# Reading a minibinder interface, substitution by substitution

The target is a DUF4097 domain-containing protein from Nocardiaceae.

Target sequence: MFTFATPEPISVVVDVLSAHVTVRATERADTVVHVRPSDAAETADIRAVERTVVDFTAGTLTVRTPKSWRTYTPFGGNPSIELTVEVPTGSQVKATAAVGDLTVAGESGRCELEISSGDITVERPRDAVTAKTSMGAIRVGEAVRGVLRLETGMGDLTVGVDPRSAVVMDTTAHTGDVRNRLNPVEPAGKDAVQVIARTGMGNVSVHHVAGTR

Starting binder sequence: GLKVRVEIDEEFYRLIVEADGERIVFEFEKGRISAEEVLKAFKELIKLLVRIFSDPEKAVLSRDELKRLFREALRRVGIDPSLLLISFSPVSR

Backbone model:
Amino acid sequence: MFTFATPEPISVVVDVLSAHVTVRATERADTVVHVRPSDAAETADIRAVERTVVDFTAGTLTVRTPKSWRTYTPFGGNPSIELTVEVPTGSQVKATAAVGDLTVAGESGRCELEISSGDITVERPRDAVTAKTSMGAIRVGEAVRGVLRLETGMGDLTVGVDPRSAVVMDTTAHTGDVRNRLNPVEPAGKDAVQVIARTGMGNVSVHHVAGTR
Amino acid sequence: GLKVRVEIDEEFYRLIVEADGERIVFEFEKGRISAEEVLKAFKELIKLLVRIFSDPEKAVLSRDELKRLFREALRRVGIDPSLLLISFSPVSR
Repeated sequence: MFTFATPEPISVVVDVLSAHVTVRATERADTVVHVRPSDAAETADIRAVERTVVDFTAGTLTVRTPKSWRTYTPFGGNPSIELTVEVPTGSQVKATAAVGDLTVAGESGRCELEISSGDITVERPRDAVTAKTSMGAIRVGEAVRGVLRLETGMGDLTVGVDPRSAVVMDTTAHTGDVRNRLNPVEPAGKDAVQVIARTGMGNVSVHHVAGTR
Repeated sequence: GLKVRVEIDEEFYRLIVEADGERIVFEFEKGRISAEEVLKAFKELIKLLVRIFSDPEKAVLSRDELKRLFREALRRVGIDPSLLLISFSPVSR
């Protein structure tokens, strides 16, 4: 576990090979990094945790596994870690992985997320989101403003938008359906979300988040 | 590092993987396999590739040995390996 004093929102940079990554943005004045093996009984996963580098310098938290992934364990397994990063609300996130999933929970700032195989979830971004996977789903829970640029080769794209925000869609599903569940009457609010979404195979769904009762 | 993309045209589903100066292209012909099966196959192939390129002992496998491993991976998930087309090329010069 690593802890840093961060009274202001920070920049998070994650660069890992195989991982389940969660960056959780909440009201707090510190940043906490938890790294653990995906399987506590797997020696390769334990060693992947030991080789994970965590650095906080000049408002940027960096978490990465070694770039030379060819030199890891003789067991032939795919070493995997569970990474949880807790940051102040509004922190921005850049995360890259090869296999696993990427989740940005809570209220984040700008996100730039890429995974080769796995799902990407961003719960409540306050600003732009760029998310790309080759195989997997991308879900944005409730966007408020900015450009959402979402791309998957194979998988579904689901976008929720704050009901007070206008939406401009530029969406394509080469094989699959595009479903528009936006409110028919333009809200009086001034924020706008541009949804640029592309899937090679899968469905695209864009909706205003319903009021909760 | 590892670069992965999926390309889909009128005739093929393609998975393109580039690592360490080498490109591997996996293809399935449309009409011969369902989209669901292709997604399953590509996910298995990526898992295997990450394992192979992470293991120093397997870094010396020949292209024929790699093709055999890729086809075995498809059999394990119930997909006919004869449907899989595999090609190798260098990425840069």

All structures and binding effects here are computed predictions, and experiments might disagree.

## 1. L15I/D20Y/V50T

This variant probably binds less strongly than the starting baseline. Originally, binder L15 grazes target M135, loop residue D20 forms a salt bridge with target R70, and V50 on helix 1 meets target N78. The variant cannot be placed reliably, so its contacts are unknown. Losing a charge pair or making position 50 polar could each be costly.

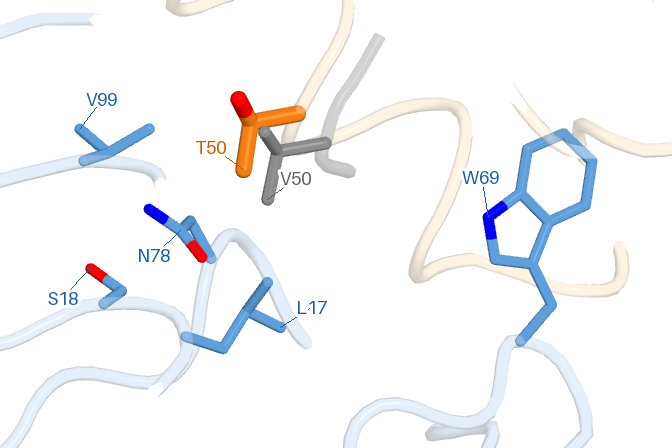
V50T, with the old side chain gray, the new one orange, and target L17, W69, N78 and V99 blue. Only one of the repeated predictions is pictured each time, with dashes for its possible hydrogen bonds; the text follows the consensus of the predictions, so the two can differ.

## 2. V6Q/L39V/F53M

With these substitutions, predicted binding appears diminished. In the baseline, V6 on strand 1 lies against target S134, M135, G153 and M154. On helix 1, L39 shares those methionines and F53 meets target W69. No dependable complex emerges, but a polar glutamine and a shorter valine may both suit the greasy methionine patch poorly.

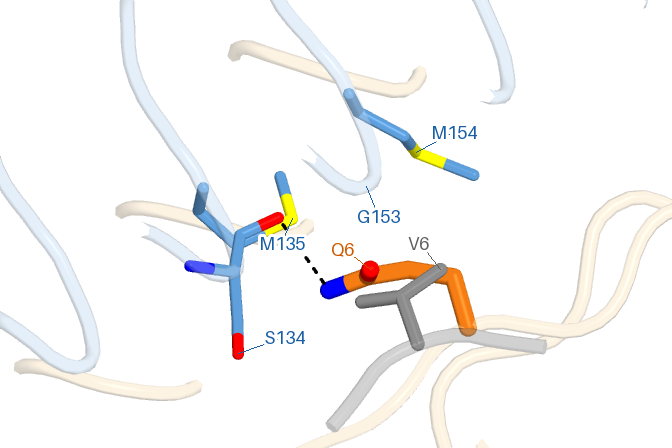
V6Q beside target S134, M135, G153 and M154.

## 3. V6M/I46V/F53A

In this design, the modelled interaction is weakened. The substitutions lengthen binder V6, trim I46 on helix 1 where it meets target M135, and remove the ring facing target W69. The new arrangement is uncertain, but keeping all three positions hydrophobic does not seem sufficient.

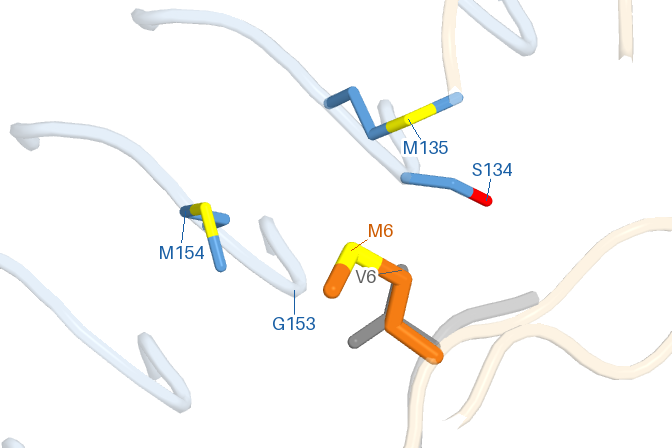
V6M beside target S134, M135, G153 and M154.

## 4. V6Y/A35F/P56D

The predicted effect is unfavorable for binding. Baseline A35 on helix 1 rests against target M201, while P56 on helix 2 skims target R70, T71 and T73. Rings at binder positions 6 and 35 may crowd sites that small side chains already fill, though there is no trustworthy structure to confirm this.

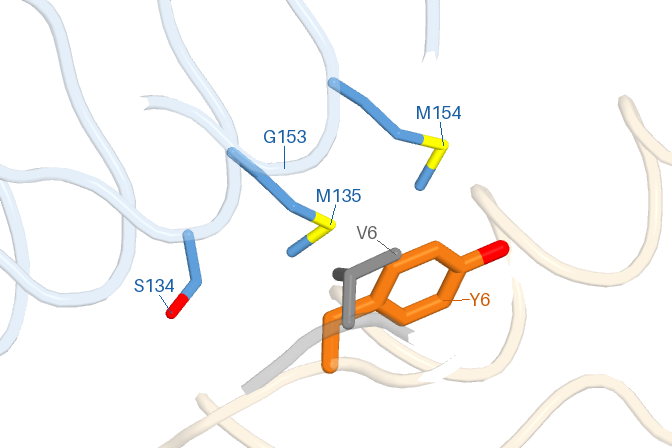
V6Y beside target S134, M135, G153 and M154.

## 5. R5D/L39I/S54I

The model's reading is a large gain in affinity, and this design becomes the baseline. On helix 1, S54 touches target W69; its replacement I54 also reaches target L17 and makes a backbone-to-backbone hydrogen bond with W69. Binder I39 keeps leucine's contacts with target M135 and M154. On strand 1, D5 lightly touches target K132, whose positive charge should suit aspartate better than arginine.

Elsewhere, binder Y13 gains target M154, and binder K47 gains target V99. Broader nonpolar contact and better charge matching are plausible causes, but no single substitution can take the credit.

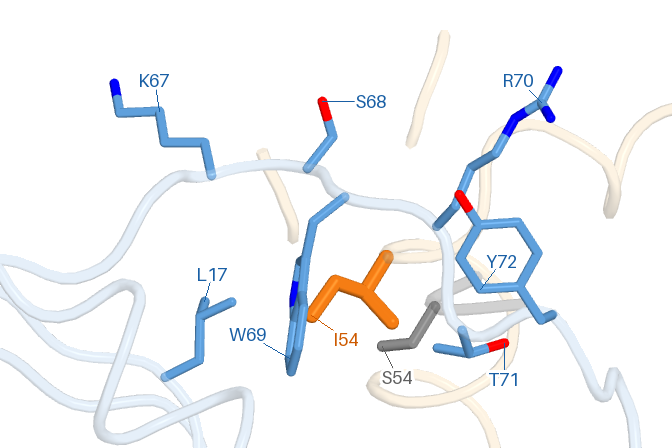
S54I with target L17 and the stretch from K67 to Y72.

## 6. I46L/F53Y/K58L

This variant is expected to bind far less strongly. Binder I46 contacts target S117 and M135, whereas L46 lies against target S116 and S117. Binder Y53 brushes target K67 and R70, and L58 on helix 2 reaches target P74; neither position has a steady partner in the baseline. Moving the branch point at position 46 may sacrifice a valuable methionine contact.

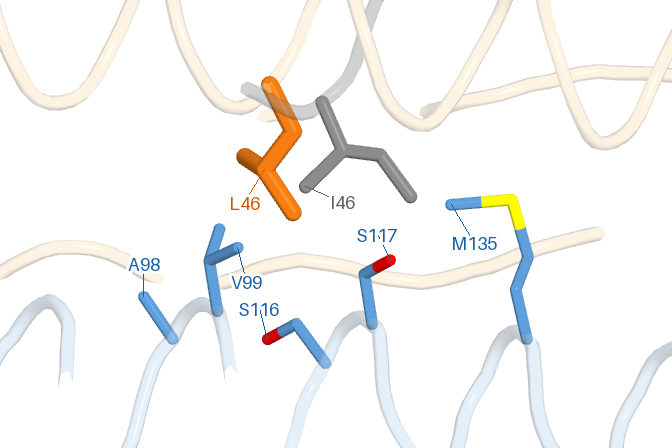
I46L among target A98, V99, S116, S117 and M135.

## 7. I46L/F53Y/A73Y

With this combination, computed binding appears greatly diminished. Binder L46 again lacks target M135, while Y53 meets target K67. On helix 3, where alanine has no lasting contact, Y73 lies against target P74 and F75 and hydrogen bonds to the P74 backbone. Suspicion falls on I46L and F53Y, shared with the previous design, though their effects cannot be separated.

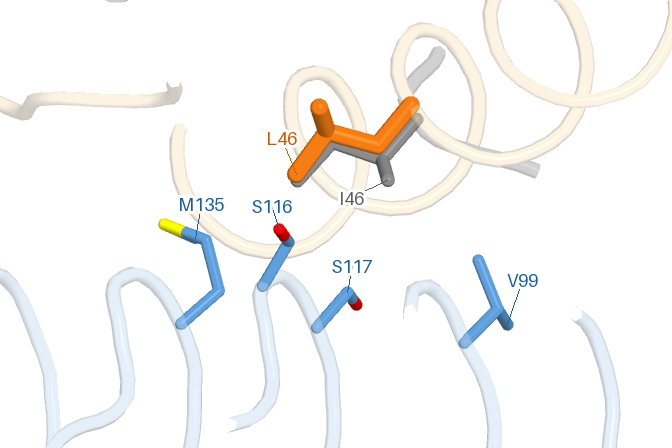
I46L among target V99, S116, S117 and M135.

## 8. V4Y/V6F/I39M

Here the predicted interaction is severely weakened, and no reliable binding geometry emerges. Baseline V4 on strand 1 touches target S116 and S134, with a backbone hydrogen bond to the latter. Binder V6 and I39 both cover target M135 and M154. Two aromatic rings might push the strand too far away to keep that hydrogen bond.

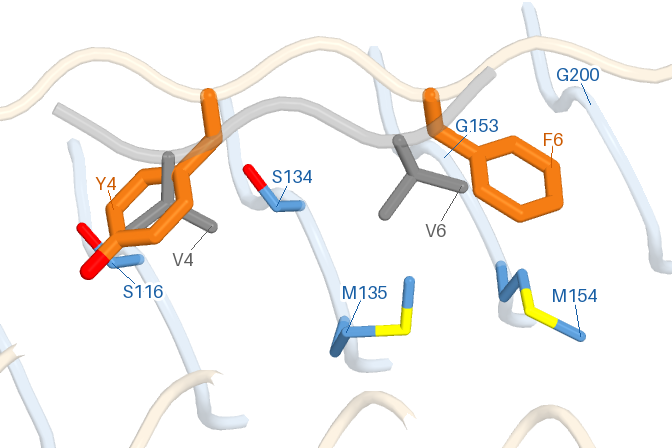
V4Y and V6F with target S116, S134, M135, G153 and M154.

## 9. I46R/P56K

The computed effect on binding is strongly unfavorable. Binder R46 still touches target M135 and now hydrogen bonds to target S117, while binder K56 reaches target G77. However, the binder shifts: despite some new contacts, its V4 loses target S116 and its V6 loses target S134 and M154. Accommodating long, charged side chains may cost more than a hydrogen bond repays.

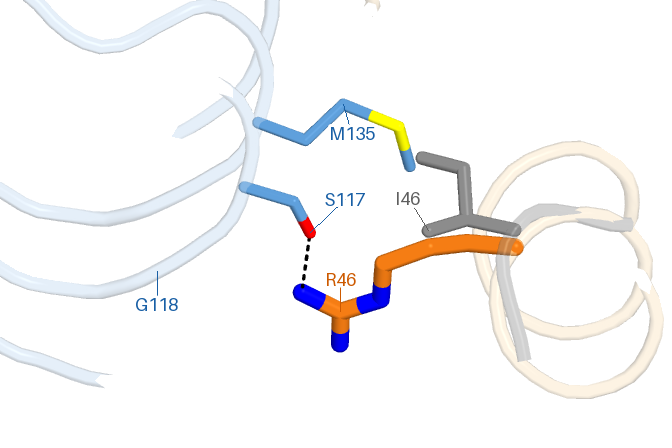
I46R near target S117, G118 and M135, with the old binder overlaid on the new pose.

## 10. V6W/A35V/D55Y

The prediction points to a large loss in affinity. Binder W6 leaves target M135 and M154 and spreads toward target E151, T152, R198 and G200. Binder V35 retains target M201, and loop residue Y55 moves to target K67 and S68. Meanwhile, binder I54 loses its packing with target W69, and binder D5 approaches the like-charged target E151. Tryptophan seems too large for valine's site, so touching more residues need not mean fitting better.

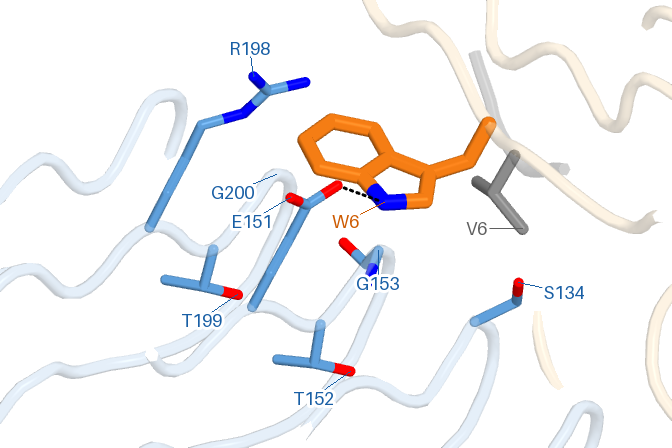
W6, from V6W, with target S134, E151, T152, G153, R198 and G200.

## 11. I46V/E57R

This variant is predicted to bind much less strongly. Binder V46 retains target S117 and M135, and position 57 on helix 2 has no stable partner before or after. Binder I39 does lose target M135. A shorter side chain might loosen that cluster, and the charge reversal might matter, but the contacts do not explain so large a drop.

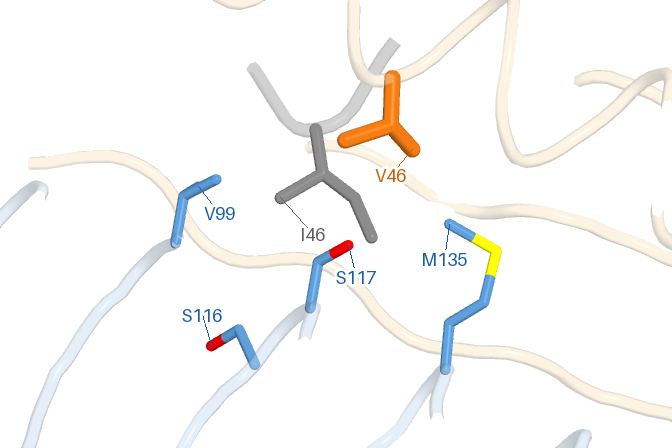
I46V among target V99, S116, S117 and M135.

## 12. L49A/A73Y

With this pair, modelled binding appears enhanced, and both substitutions join the baseline. Binder Y73 reaches target F75, plausibly because its ring spans a gap that alanine cannot. Position 49 on helix 1 makes no steady target contact either way, although it could act indirectly. Binder R51 gains a hydrogen bond to the target F75 backbone, binder D55 settles against target R70, and binder I39 exchanges target M154 for M201.

A73Y also appears in design 7, so a poor combination does not rule out each of its members.

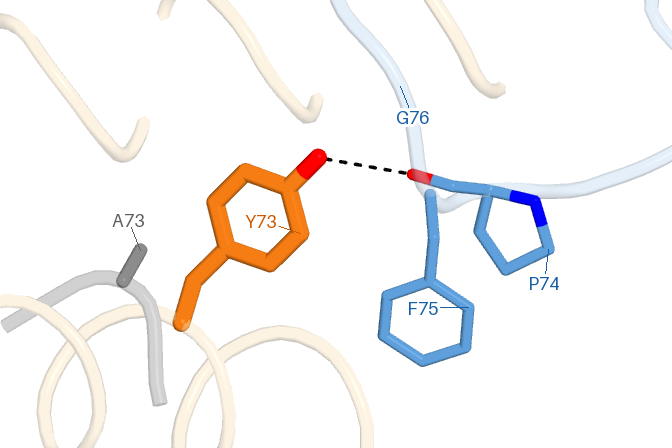
A73Y beside target P74, F75 and G76.

## 13. V50L/D55H/L69Y

In this design, the computed interaction is weakened. Baseline D55 forms a salt bridge with target R70 and hydrogen bonds with target T71 and Y72. H55 trades these for contact with target W69. Binder L50 adds target V99, but on helix 3, Y69 keeps only target F75 where leucine also touches P74. Losing the aspartate's polar network is a likely contributor, and binder R51 also loses its bond to target F75.

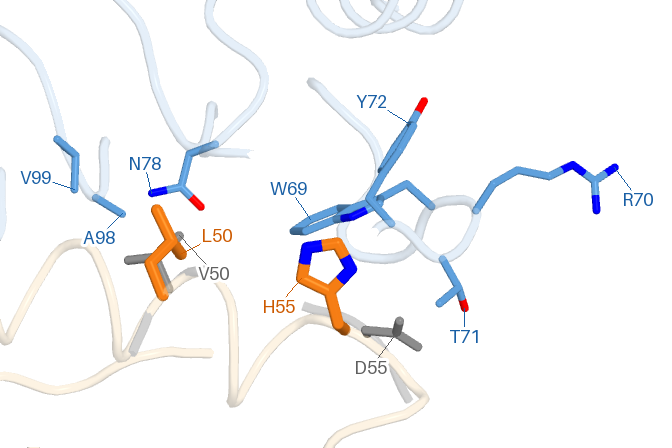
D55H and V50L with target W69, R70, T71, Y72, N78 and V99.

## 14. I54S/L69F/L74M

The model suggests no real difference in affinity, so the baseline stays. Binder S54 keeps the backbone hydrogen bond with target W69 but gives up isoleucine's packing against target L17, W69 and T71. On helix 3, F69 retains only target P74, and M74, like leucine, has no steady partner.

New contacts, including binder V50 with target L17, may compensate. Alternatively, isoleucine at position 54 may matter less than design 5 suggests.

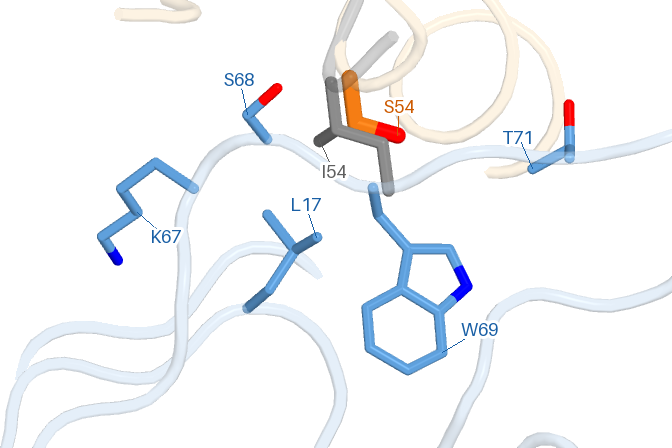
I54S with target L17, K67, S68, W69 and T71.

## 15. P56L/Y73I

The expected effect is unfavorable for binding. Binder L56 touches target Y72 and P74 in place of proline's contact with R70, while binder I73 fails to hold target F75. The bond from binder R51 to that residue's backbone also disappears. This fits a useful role for the tyrosine ring, although replacing a rigid proline could also be responsible.

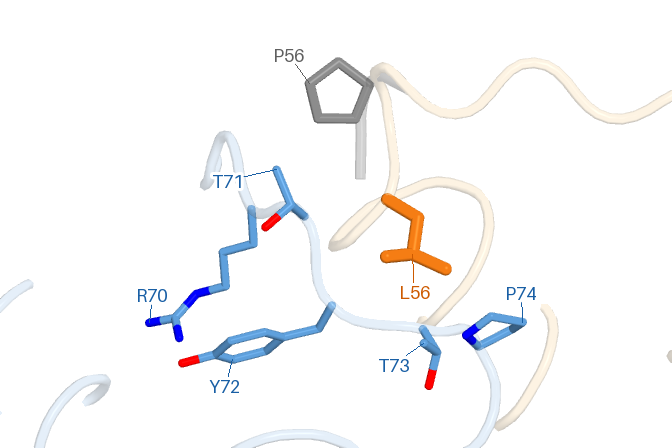
P56L near target R70, Y72 and P74, with the old binder overlaid on the new pose.

## What the predictions favor

The best design overall is design 12, carrying R5D/L39I/L49A/S54I/A73Y. It is predicted to bind far better than the start, with a confidently modelled interface.

Final binder sequence: GLKVDVEIDEEFYRLIVEADGERIVFEFEKGRISAEEVIKAFKELIKLAVRIFIDPEKAVLSRDELKRLFREYLRRVGIDPSLLLISFSPVSR

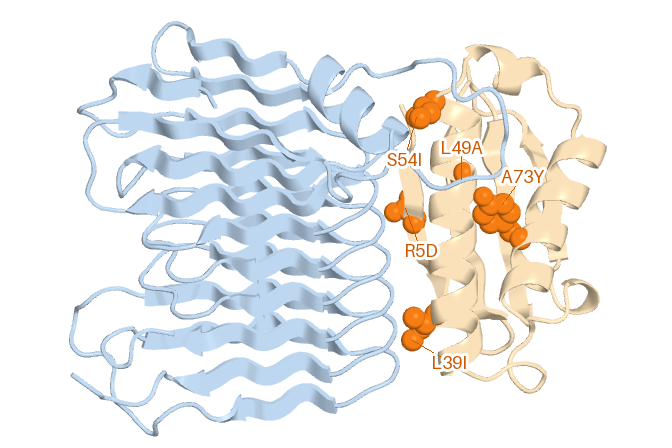
The final complex, with the target pale blue, the binder pale orange, and side chains that differ from the start as orange spheres.

The predictions favor nonpolar cover for target M135, M154 and M201, supplied by binder V6, I8, Y13, A35, V38, I39, F42 and I46. On strand 1, they favor compact valines at positions 4 and 6, a backbone hydrogen bond to target S134, and an aspartate at position 5 that forms a salt bridge with target K132.

The target loop from W69 to N78 calls for mixed chemistry. Binder D55 pairs with target R70 and, together with binder R51, hydrogen bonds to the loop's backbone. Binder L69 and the aromatic Y73 cover target F75. Binder position 54 bonds to target W69 through its backbone as either isoleucine or serine.

The predictions argue against bulky or polar replacements for binder V6, exchanging I46 even for leucine or valine, and removing the D55 carboxylate or the Y73 ring. Every design combines substitutions, so each of these preferences remains an inference.